An arginine in a loop, flanked by a histidine and a glutamate, marks the binding site on UPF0235 protein MK0273 from Methanopyrus kandleri. The strands beside it carry leucine and valine side chains among charged ones. The binder is an antibody Fv, and residues are numbered sequentially along each chain. All structures and changes in binding are computed, and none has been checked by experiment.

Target: MESPVKEHREGTLIRVRVNPDADTTDLKGVDEWRGVLEVDVAAPPVKGKANRELLEFLGRKLNTTCELVSGEKSREKLVLARDVSVDEVKERLGLR

Starting design: VH: QVQLVQSGAEVKKPGASVKVSCKASGYTFTSSNMHWVRQAPGQGLEWMGYIEPDDGDTNYHQNFKDRVTMTRDTSISTAYMELSRLRSDDTAVYYCARSELGIKVPSGFDPWGQGTTVTVSS VL: DIVMSQSPSSLSASVGDRVTITCKSSQSLLNEEFKINVLAWYQQKPGKSPKLLIYWASRRLSGVPDRFSGSGSGTDFTLTISSLQPEDFATYYCQQEYDLTTFGQGTKLEIK

Co-folded model of the target and the binder:
Amino acid sequence: MESPVKEHREGTLIRVRVNPDADTTDLKGVDEWRGVLEVDVAAPPVKGKANRELLEFLGRKLNTTCELVSGEKSREKLVLARDVSVDEVKERLGLR
Amino acid sequence: QVQLVQSGAEVKKPGASVKVSCKASGYTFTSSNMHWVRQAPGQGLEWMGYIEPDDGDTNYHQNFKDRVTMTRDTSISTAYMELSRLRSDDTAVYYCARSELGIKVPSGFDPWGQGTTVTVSS
Amino acid sequence: DIVMSQSPSSLSASVGDRVTITCKSSQSLLNEEFKINVLAWYQQKPGKSPKLLIYWASRRLSGVPDRFSGSGSGTDFTLTISSLQPEDFATYYCQQEYDLTTFGQGTKLEIK
Repeated sequence: MESPVKEHREGTLIRVRVNPDADTTDLKGVDEWRGVLEVDVAAPPVKGKANRELLEFLGRKLNTTCELVSGEKSREKLVLARDVSVDEVKERLGLR
Repeated sequence: QVQLVQSGAEVKKPGASVKVSCKASGYTFTSSNMHWVRQAPGQGLEWMGYIEPDDGDTNYHQNFKDRVTMTRDTSISTAYMELSRLRSDDTAVYYCARSELGIKVPSGFDPWGQGTTVTVSS
Repeated sequence: DIVMSQSPSSLSASVGDRVTITCKSSQSLLNEEFKINVLAWYQQKPGKSPKLLIYWASRRLSGVPDRFSGSGSGTDFTLTISSLQPEDFATYYCQQEYDLTTFGQGTKLEIK
């Protein structure tokens, strides 16, 4: 089982699998086999709309700036949550 | 304010050894790898190796493998690089630099120490 | 060792110019698990330690001016300074950390 969150000098890295065109933007849980956080995004996967919605959603949840590190055109993404610890991310996202 | 502070300049004769220290502060010392890089006058950056401060494991560049020893003292958050059998072309500035320990995707060296000038002359 | 080749070796440019420095690796630097190119760019001024500018090919370190940008993937990478400032006089190095680490030979940027 692998954690979707890892420590980084500028914050916490989060592995995310995005399901675009969902009815609501919502955290669905953790895929422990893949070590990814599953997120529904209420935005189409065009012109960066799904990416912006994801980053804004996580930014609100974590009370910080979230940035896309990789996976711009992929459902599997790596996100940097700036200036928050792994423990803070786990707490704010309700992860064990 | 992660900081790496190195020991002072050294003047050595050929055949001697030098041991440079690098004291870390502002982060958990055992959570990141410590690299050593040197730069001869007017030359580029030459990677020498790293130490994993948690267990003391090392990885040395082939060019230094038989002359370099990297160690650490976790109780004082300090890394050391010792280069033996010095020769005049070992004259250089020696830097320590932090890389993250345990991340599969390294994200560069930050910070670097201020550098330690080692002059080898007869 | 993965060989890192920079070009040009030196260049002169004027304040306000757009400057491009390239770096080519002897093999791909793409980490397939995370889809990250394990390449960094450094600035070094005479008598000073190198300073990290860009990591993972394109991510600017916090505090680095936004006129610095990195791009590229696989084996070909570029550092761009969009509007050259007097304080950008320096030598620039690329670095791979895909397999241990190797630096490019450096690019000396002189301001006219």

At the start, heavy-chain E100 and S107 hydrogen-bond to the target's loop arginine, R9. Light-chain W56 rests against target H8, L13 and V69, and light-chain F34 against target R15 and L78. Each step edits the template, the best design so far, and is compared with it.

## Step 1

In the variant with heavy-chain G108Y + light-chain F34D + W56Y, the predicted hold on the target is weaker. No reliable pose emerges, so the new contacts are unknown. Altering both light-chain aromatics plausibly costs nonpolar packing, and tyrosine may not fit where the glycine grazes target R9.

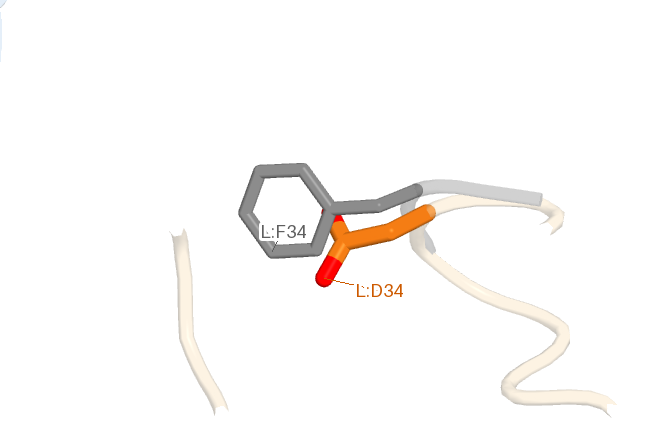
Light-chain F34D, with the old binder overlaid on the new pose, the old side chain gray and the new orange; target residues, blue in other close-ups, are too distant to draw. Here and below, any dashes link polar atoms that lie close in one sampled model; the text goes by what most predictions agree on, which may be fewer bonds.

## Step 2

Were the binder to take on heavy-chain E100Y + S107L + light-chain K35H, the expected result would be a loss of binding. The variant cannot be placed with confidence. Both original heavy-chain residues hydrogen-bond to target R9, and leucine lacks serine's hydroxyl, so a poorer grip on that arginine is a possible cause.

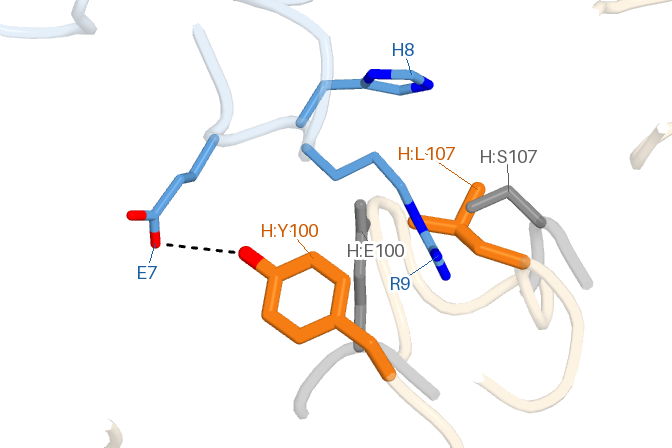
Heavy-chain E100Y + S107L with target E7, H8 and R9.

## Step 3

Consider heavy-chain K104E + G108Q, which is predicted to worsen binding. The lysine has no stable target contact, the glycine only brushes target R9, and the new pose is uncertain. The contacts do not explain the loss, and the starting design remains the template.

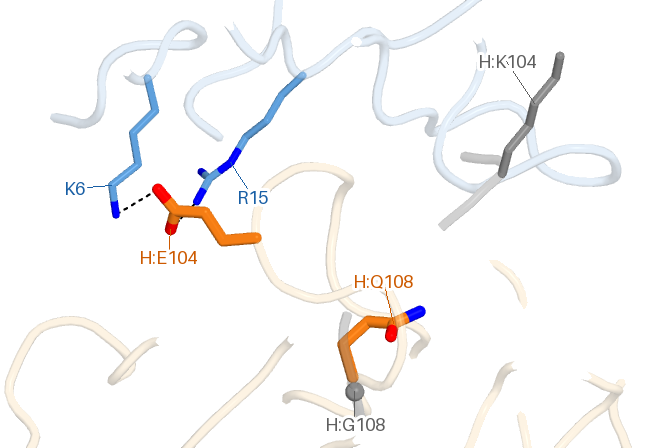
Heavy-chain K104E + G108Q with target K6 and R15, the old binder overlaid on the new pose.

## Step 4

In our computational screen, heavy-chain E100D + light-chain R59I is predicted to strengthen binding greatly. The shorter aspartate exchanges a hydrogen bond to the backbone of target R9 for a salt bridge with its side chain. The isoleucine gives up arginine's salt bridge to target E67 and hydrogen bond to the L68 backbone, but stays against V69, a suitable partner for a branched hydrocarbon.

Elsewhere, light-chain Y55 gains contacts with target H8 and R9, and light-chain R60 a backbone hydrogen bond to target R82, while light-chain E33 loses its salt bridge to target R15. Neither edit can be credited alone, and both enter the template.

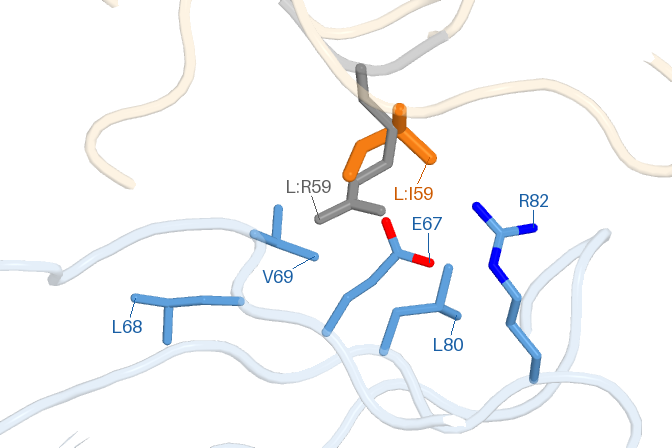
Light-chain R59I with target E67, L68, V69, L80 and R82.

## Step 5

With heavy-chain I103F + light-chain I59T, the modelled hold is weaker. The phenylalanine keeps the contacts with target K6 and L13, but the smaller, more polar threonine only skims target V69 and its neighbours. Heavy-chain D100 also loses its salt bridge to target R9, and either loss could contribute.

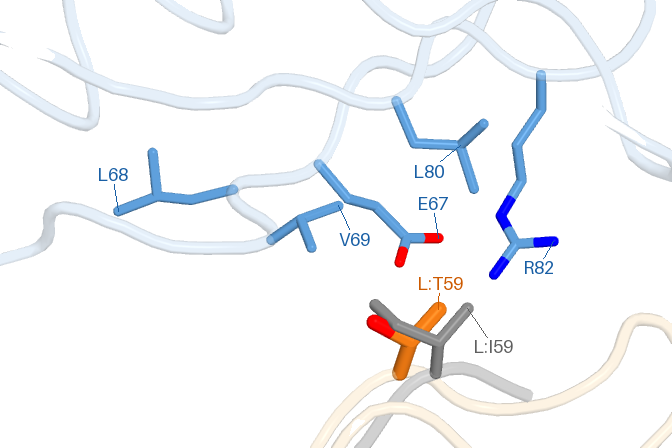
Light-chain I59T with target E67, V69, L80 and R82.

## Step 6

Adopting heavy-chain D100E + light-chain K35T + I59Y would leave predicted binding about the same. The glutamate returns to the backbone of target R9, and the threonine, like the lysine, hardly meets target S70. The tyrosine lies against target V69 and hydrogen-bonds to the L68 backbone, which may offset the lost R9 salt bridge. The template is kept.

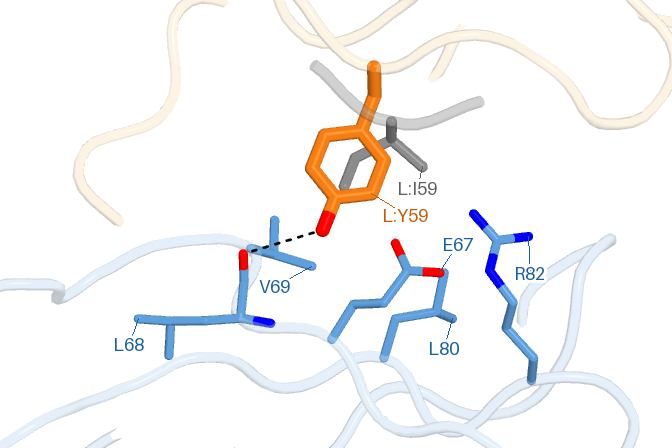
Light-chain I59Y with target E67, L68 and V69.

## Step 7

Consider light-chain F34K + W56Q, which is expected to worsen binding sharply. In the template, the phenylalanine's backbone bonds to target S70 and the tryptophan covers target H8, L13 and V69. The variant has no dependable pose, and flexible polar side chains are probably poor substitutes for these rings.

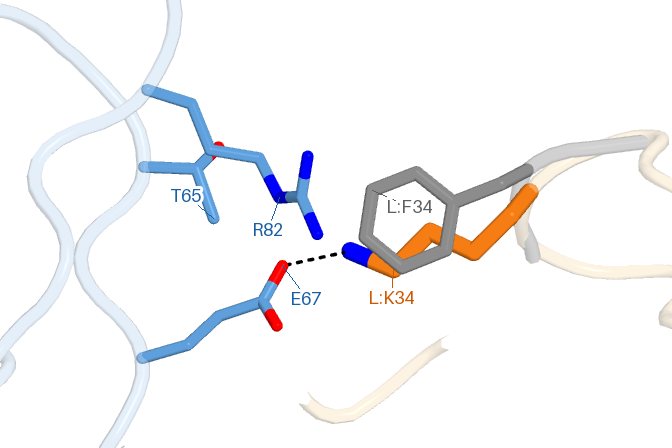
Light-chain F34K with target T65, E67 and R82, the old binder overlaid on the new pose.

## Step 8

Heavy-chain G102R + light-chain F34N is predicted to weaken binding greatly. The asparagine retains the backbone bond to target S70, but the arginine finds no lasting partner. Target R9 loses its salt bridge with heavy-chain D100 and its bond to the heavy-chain S107 backbone. Added bulk and positive charge may displace CDR-H3 from this already basic patch.

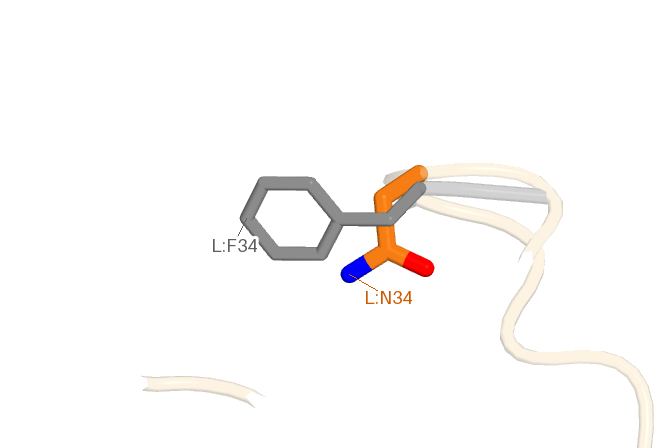
Light-chain F34N, with no target residue near enough to draw.

## Step 9

In the variant with heavy-chain S32D + V105L + light-chain T101S, the computed hold is stronger. None of these positions steadily touches the target before or after, and the one new contact brings heavy-chain R98 near the like-charged target R9. The contacts leave the gain unexplained. All three edits are carried forward.

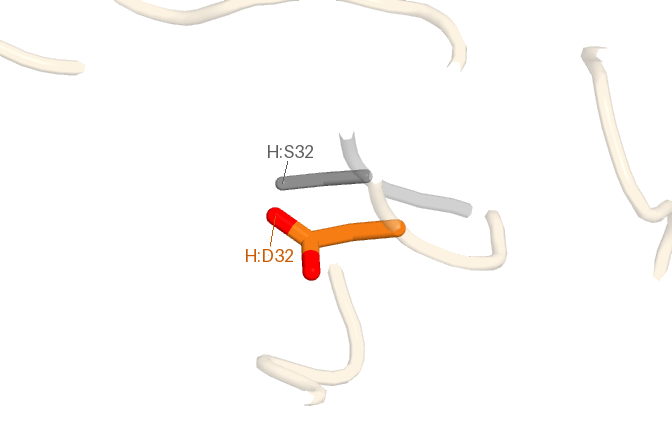
Heavy-chain S32D, with no target residue near enough to draw.

## Step 10

Were the binder to take on heavy-chain M34I + L101G + G102P, little change in binding would be expected. None of the three holds a target contact in either form. Nearby shifts may cancel: heavy-chain G108 gains a backbone bond to target R9, while heavy-chain I103 leaves target L13. The edits are not retained.

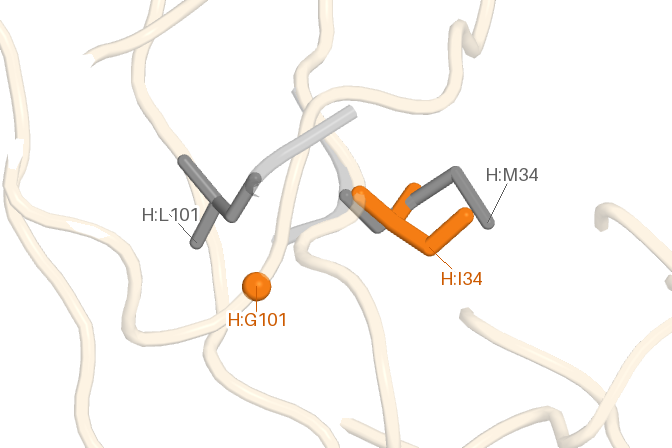
Heavy-chain M34I + L101G, the old binder overlaid on the new pose, with no target residue in range.

## Step 11

Consider light-chain V38L + L61Y, which is predicted to worsen binding. Position 38 makes no stable contact either way, while the tyrosine extends leucine's contact with target R9 to E10. Heavy-chain S107 loses a hydrogen bond to target R9, so the larger side chains may disturb the fit around this loop.

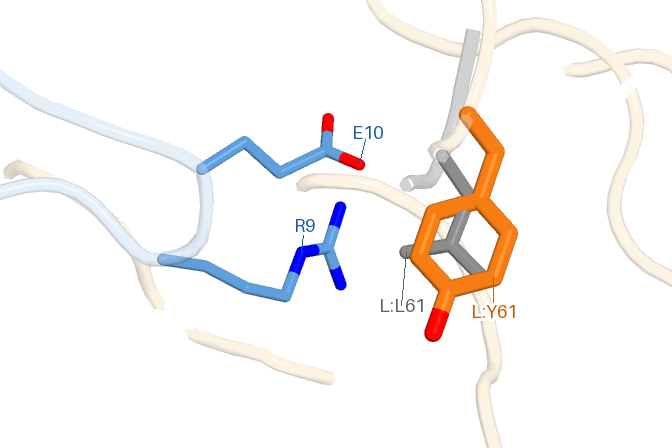
Light-chain L61Y with target R9 and E10.

## Step 12

In our screen, heavy-chain L101G + light-chain V38F is predicted to strengthen binding. Neither position contacts the target steadily, but CDR-H3 engages differently. Heavy-chain I103 leaves target L13 and forms a backbone bond to target K6, heavy-chain K104 meets target E7, and heavy-chain L105 meets target K6. The light chain sheds some packing on target R9 and V69.

The effect appears indirect, perhaps through glycine's flexibility or the phenylalanine's packing within the antibody. Both edits join the template.

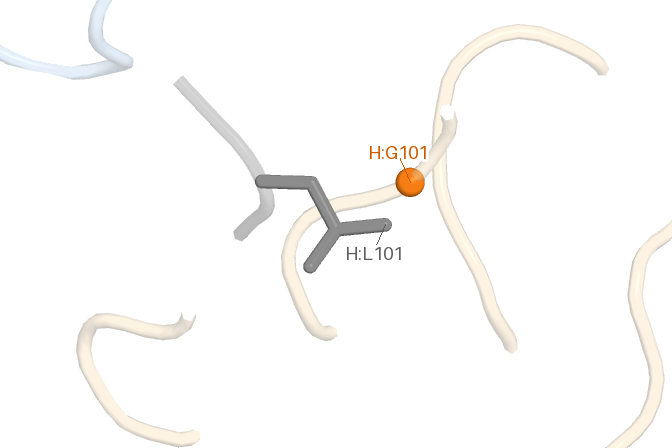
Heavy-chain L101G, the old binder overlaid on the new pose, with no target residue in range.

## Step 13

With heavy-chain M34I + G102P, the modelled hold is essentially unchanged, and the template stands. The isoleucine makes no stable contact. The proline newly leans on target K6, but heavy-chain I103 loses its backbone bond to that residue, a possibly even trade.

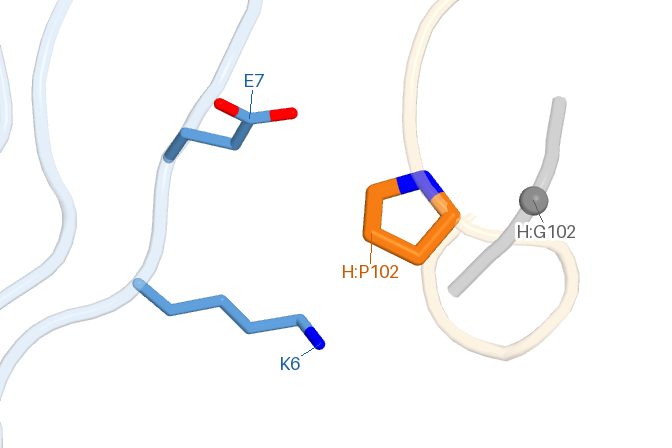
Heavy-chain G102P with target K6 and E7, the old binder overlaid on the new pose.

## Step 14

Taking on heavy-chain D32S + G101L would bring a predicted loss of binding. Both edits restore starting residues, and the only direct contact removed is the aspartate's faint one with target R9. Heavy-chain I103 regains packing on target K6 and L13, but heavy-chain D100 loses its salt bridge to target R9. At least one of the replaced residues seems to support the loop's placement.

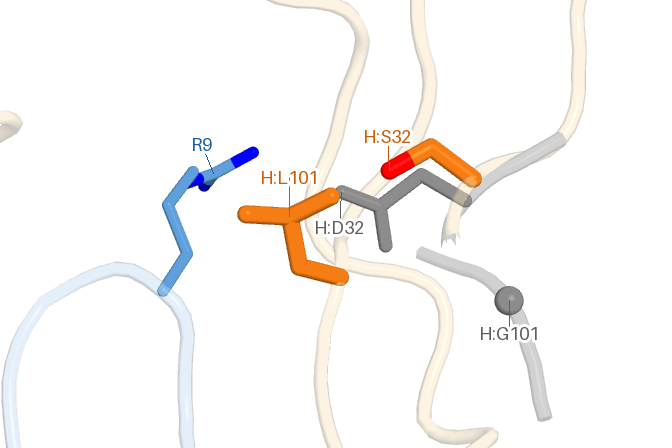
Heavy-chain D32S + G101L with target R9.

## Step 15

Consider heavy-chain D55S + I103Y, which is expected to leave binding much as it is. Position 55 has no lasting contact before or after. Position 103 still bonds to target K6 through its backbone, which may be why a different side chain is tolerated. Neither edit is kept.

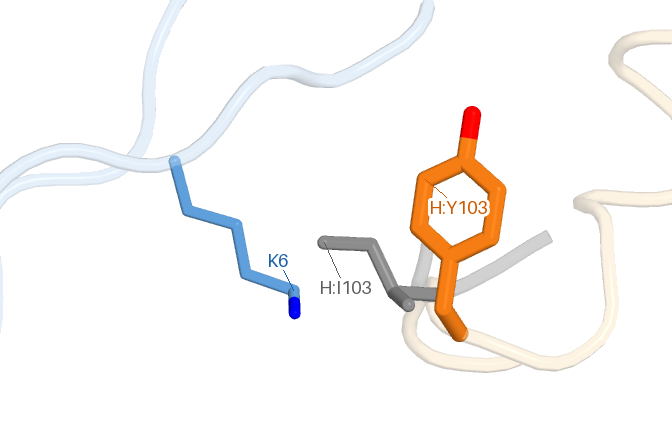
Heavy-chain I103Y with target K6.

## Step 16

Heavy-chain I103Y + light-chain I36V is predicted to leave binding about the same. The backbone bond to target K6 again survives. The valine, like the isoleucine before it, only grazes target V69, S70 and L78, so there is probably little packing to lose. The template is unchanged.

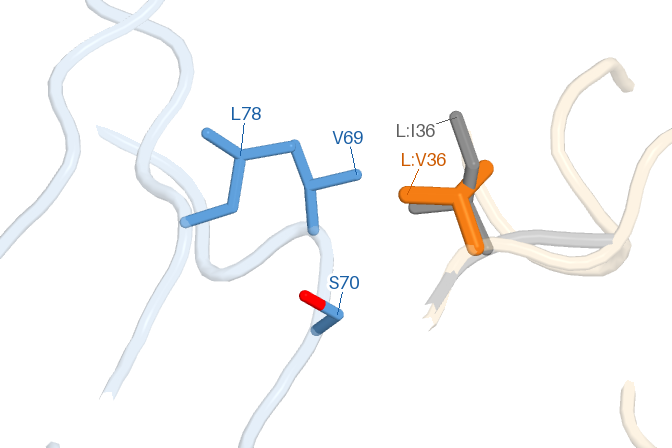
Light-chain I36V with target V69, S70 and L78.

## Step 17

In the light-chain K35V + S62H variant, the computed hold is about the same. The histidine preserves serine's backbone bond to target E10. The valine adds packing and a backbone bond at target S70, perhaps offset by light-chain F34 leaving target L78. The edits are set aside.

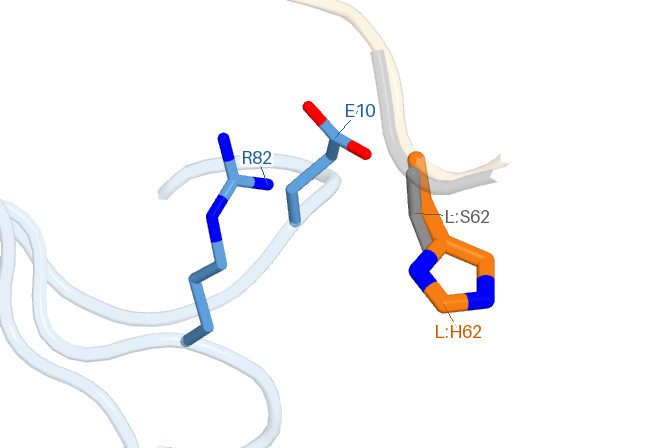
Light-chain S62H with target E10 and R82.

## Step 18

Were the binder to take on light-chain K35S + W56E, the predicted result would be a large loss of binding. No trustworthy pose is found. The lysine scarcely reaches target S70, and its replacement is tolerated in steps 6 and 17. The likelier cause is therefore the exchange of a broad ring for a charge beside nonpolar target L13 and V69.

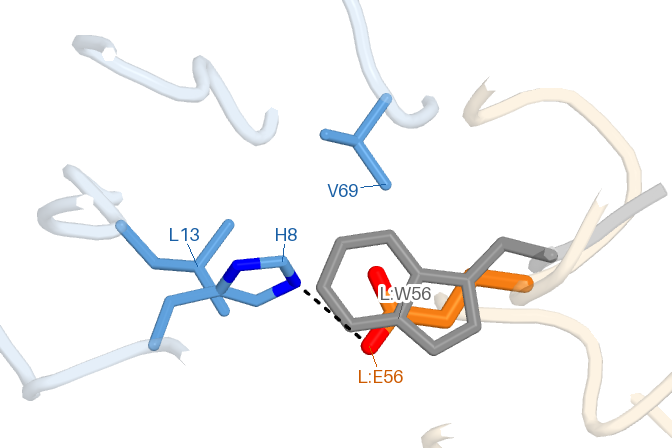
Light-chain W56E with target H8, L13 and V69.

## Step 19

Consider light-chain I59T + L61Y, which is predicted to worsen binding. The threonine again loosens the contact with target V69, while the tyrosine keeps leucine's contact with target E10. Heavy-chain I103 and L105 lose contacts with target K6. Each edit also appears in an earlier unfavorable variant, so their effects cannot be separated.

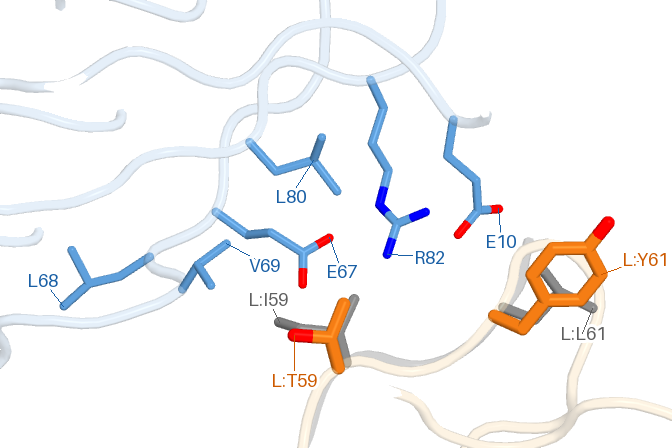
Light-chain I59T + L61Y with target E10, E67, V69, L80 and R82.

## The resulting design

The best design is the template from step 12, predicted to bind far better than the start, with moderate confidence in its modelled interface. It carries heavy-chain S32D + E100D + L101G + V105L and light-chain V38F + R59I + T101S.

Final design: VH: QVQLVQSGAEVKKPGASVKVSCKASGYTFTSDNMHWVRQAPGQGLEWMGYIEPDDGDTNYHQNFKDRVTMTRDTSISTAYMELSRLRSDDTAVYYCARSDGGIKLPSGFDPWGQGTTVTVSS VL: DIVMSQSPSSLSASVGDRVTITCKSSQSLLNEEFKINFLAWYQQKPGKSPKLLIYWASIRLSGVPDRFSGSGSGTDFTLTISSLQPEDFATYYCQQEYDLSTFGQGTKLEIK

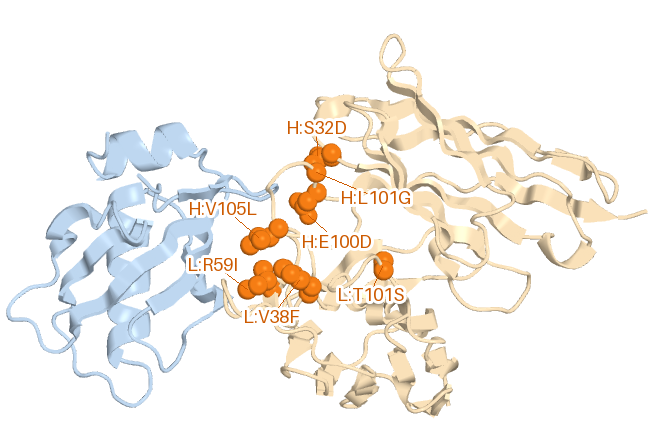
The final complex, with the target pale blue, the binder pale orange and side chains that differ from the start as orange spheres.

On the target's strands, the predictions favor nonpolar cover from the light chain: tryptophan at 56 over target L13, V69 and the adjoining H8, and phenylalanine at 34 against target K6, R15 and L78. Light-chain 59 appears to need enough hydrophobic bulk to meet target V69, which isoleucine supplies and tyrosine may too.

At the target's loop, they favor polar partners. Heavy-chain D100 pairs with target R9, supported by heavy-chain S107 and the backbones of G108 and D110, although glutamate at 100 is tolerated in one combination. Light-chain Y55 hydrogen-bonds to target H8 and E10. Heavy-chain 103 and light-chain 62 bond through their backbones and accept other side chains, while the combinations containing heavy-chain D32 and G101 seem to help indirectly.

On the evidence of combined edits, the predictions disfavor polar or charged replacements for light-chain F34 and W56, threonine at light-chain 59 and tyrosine at light-chain 61. In the heavy chain, they disfavor large side chains at 107 or 108 and arginine at 102.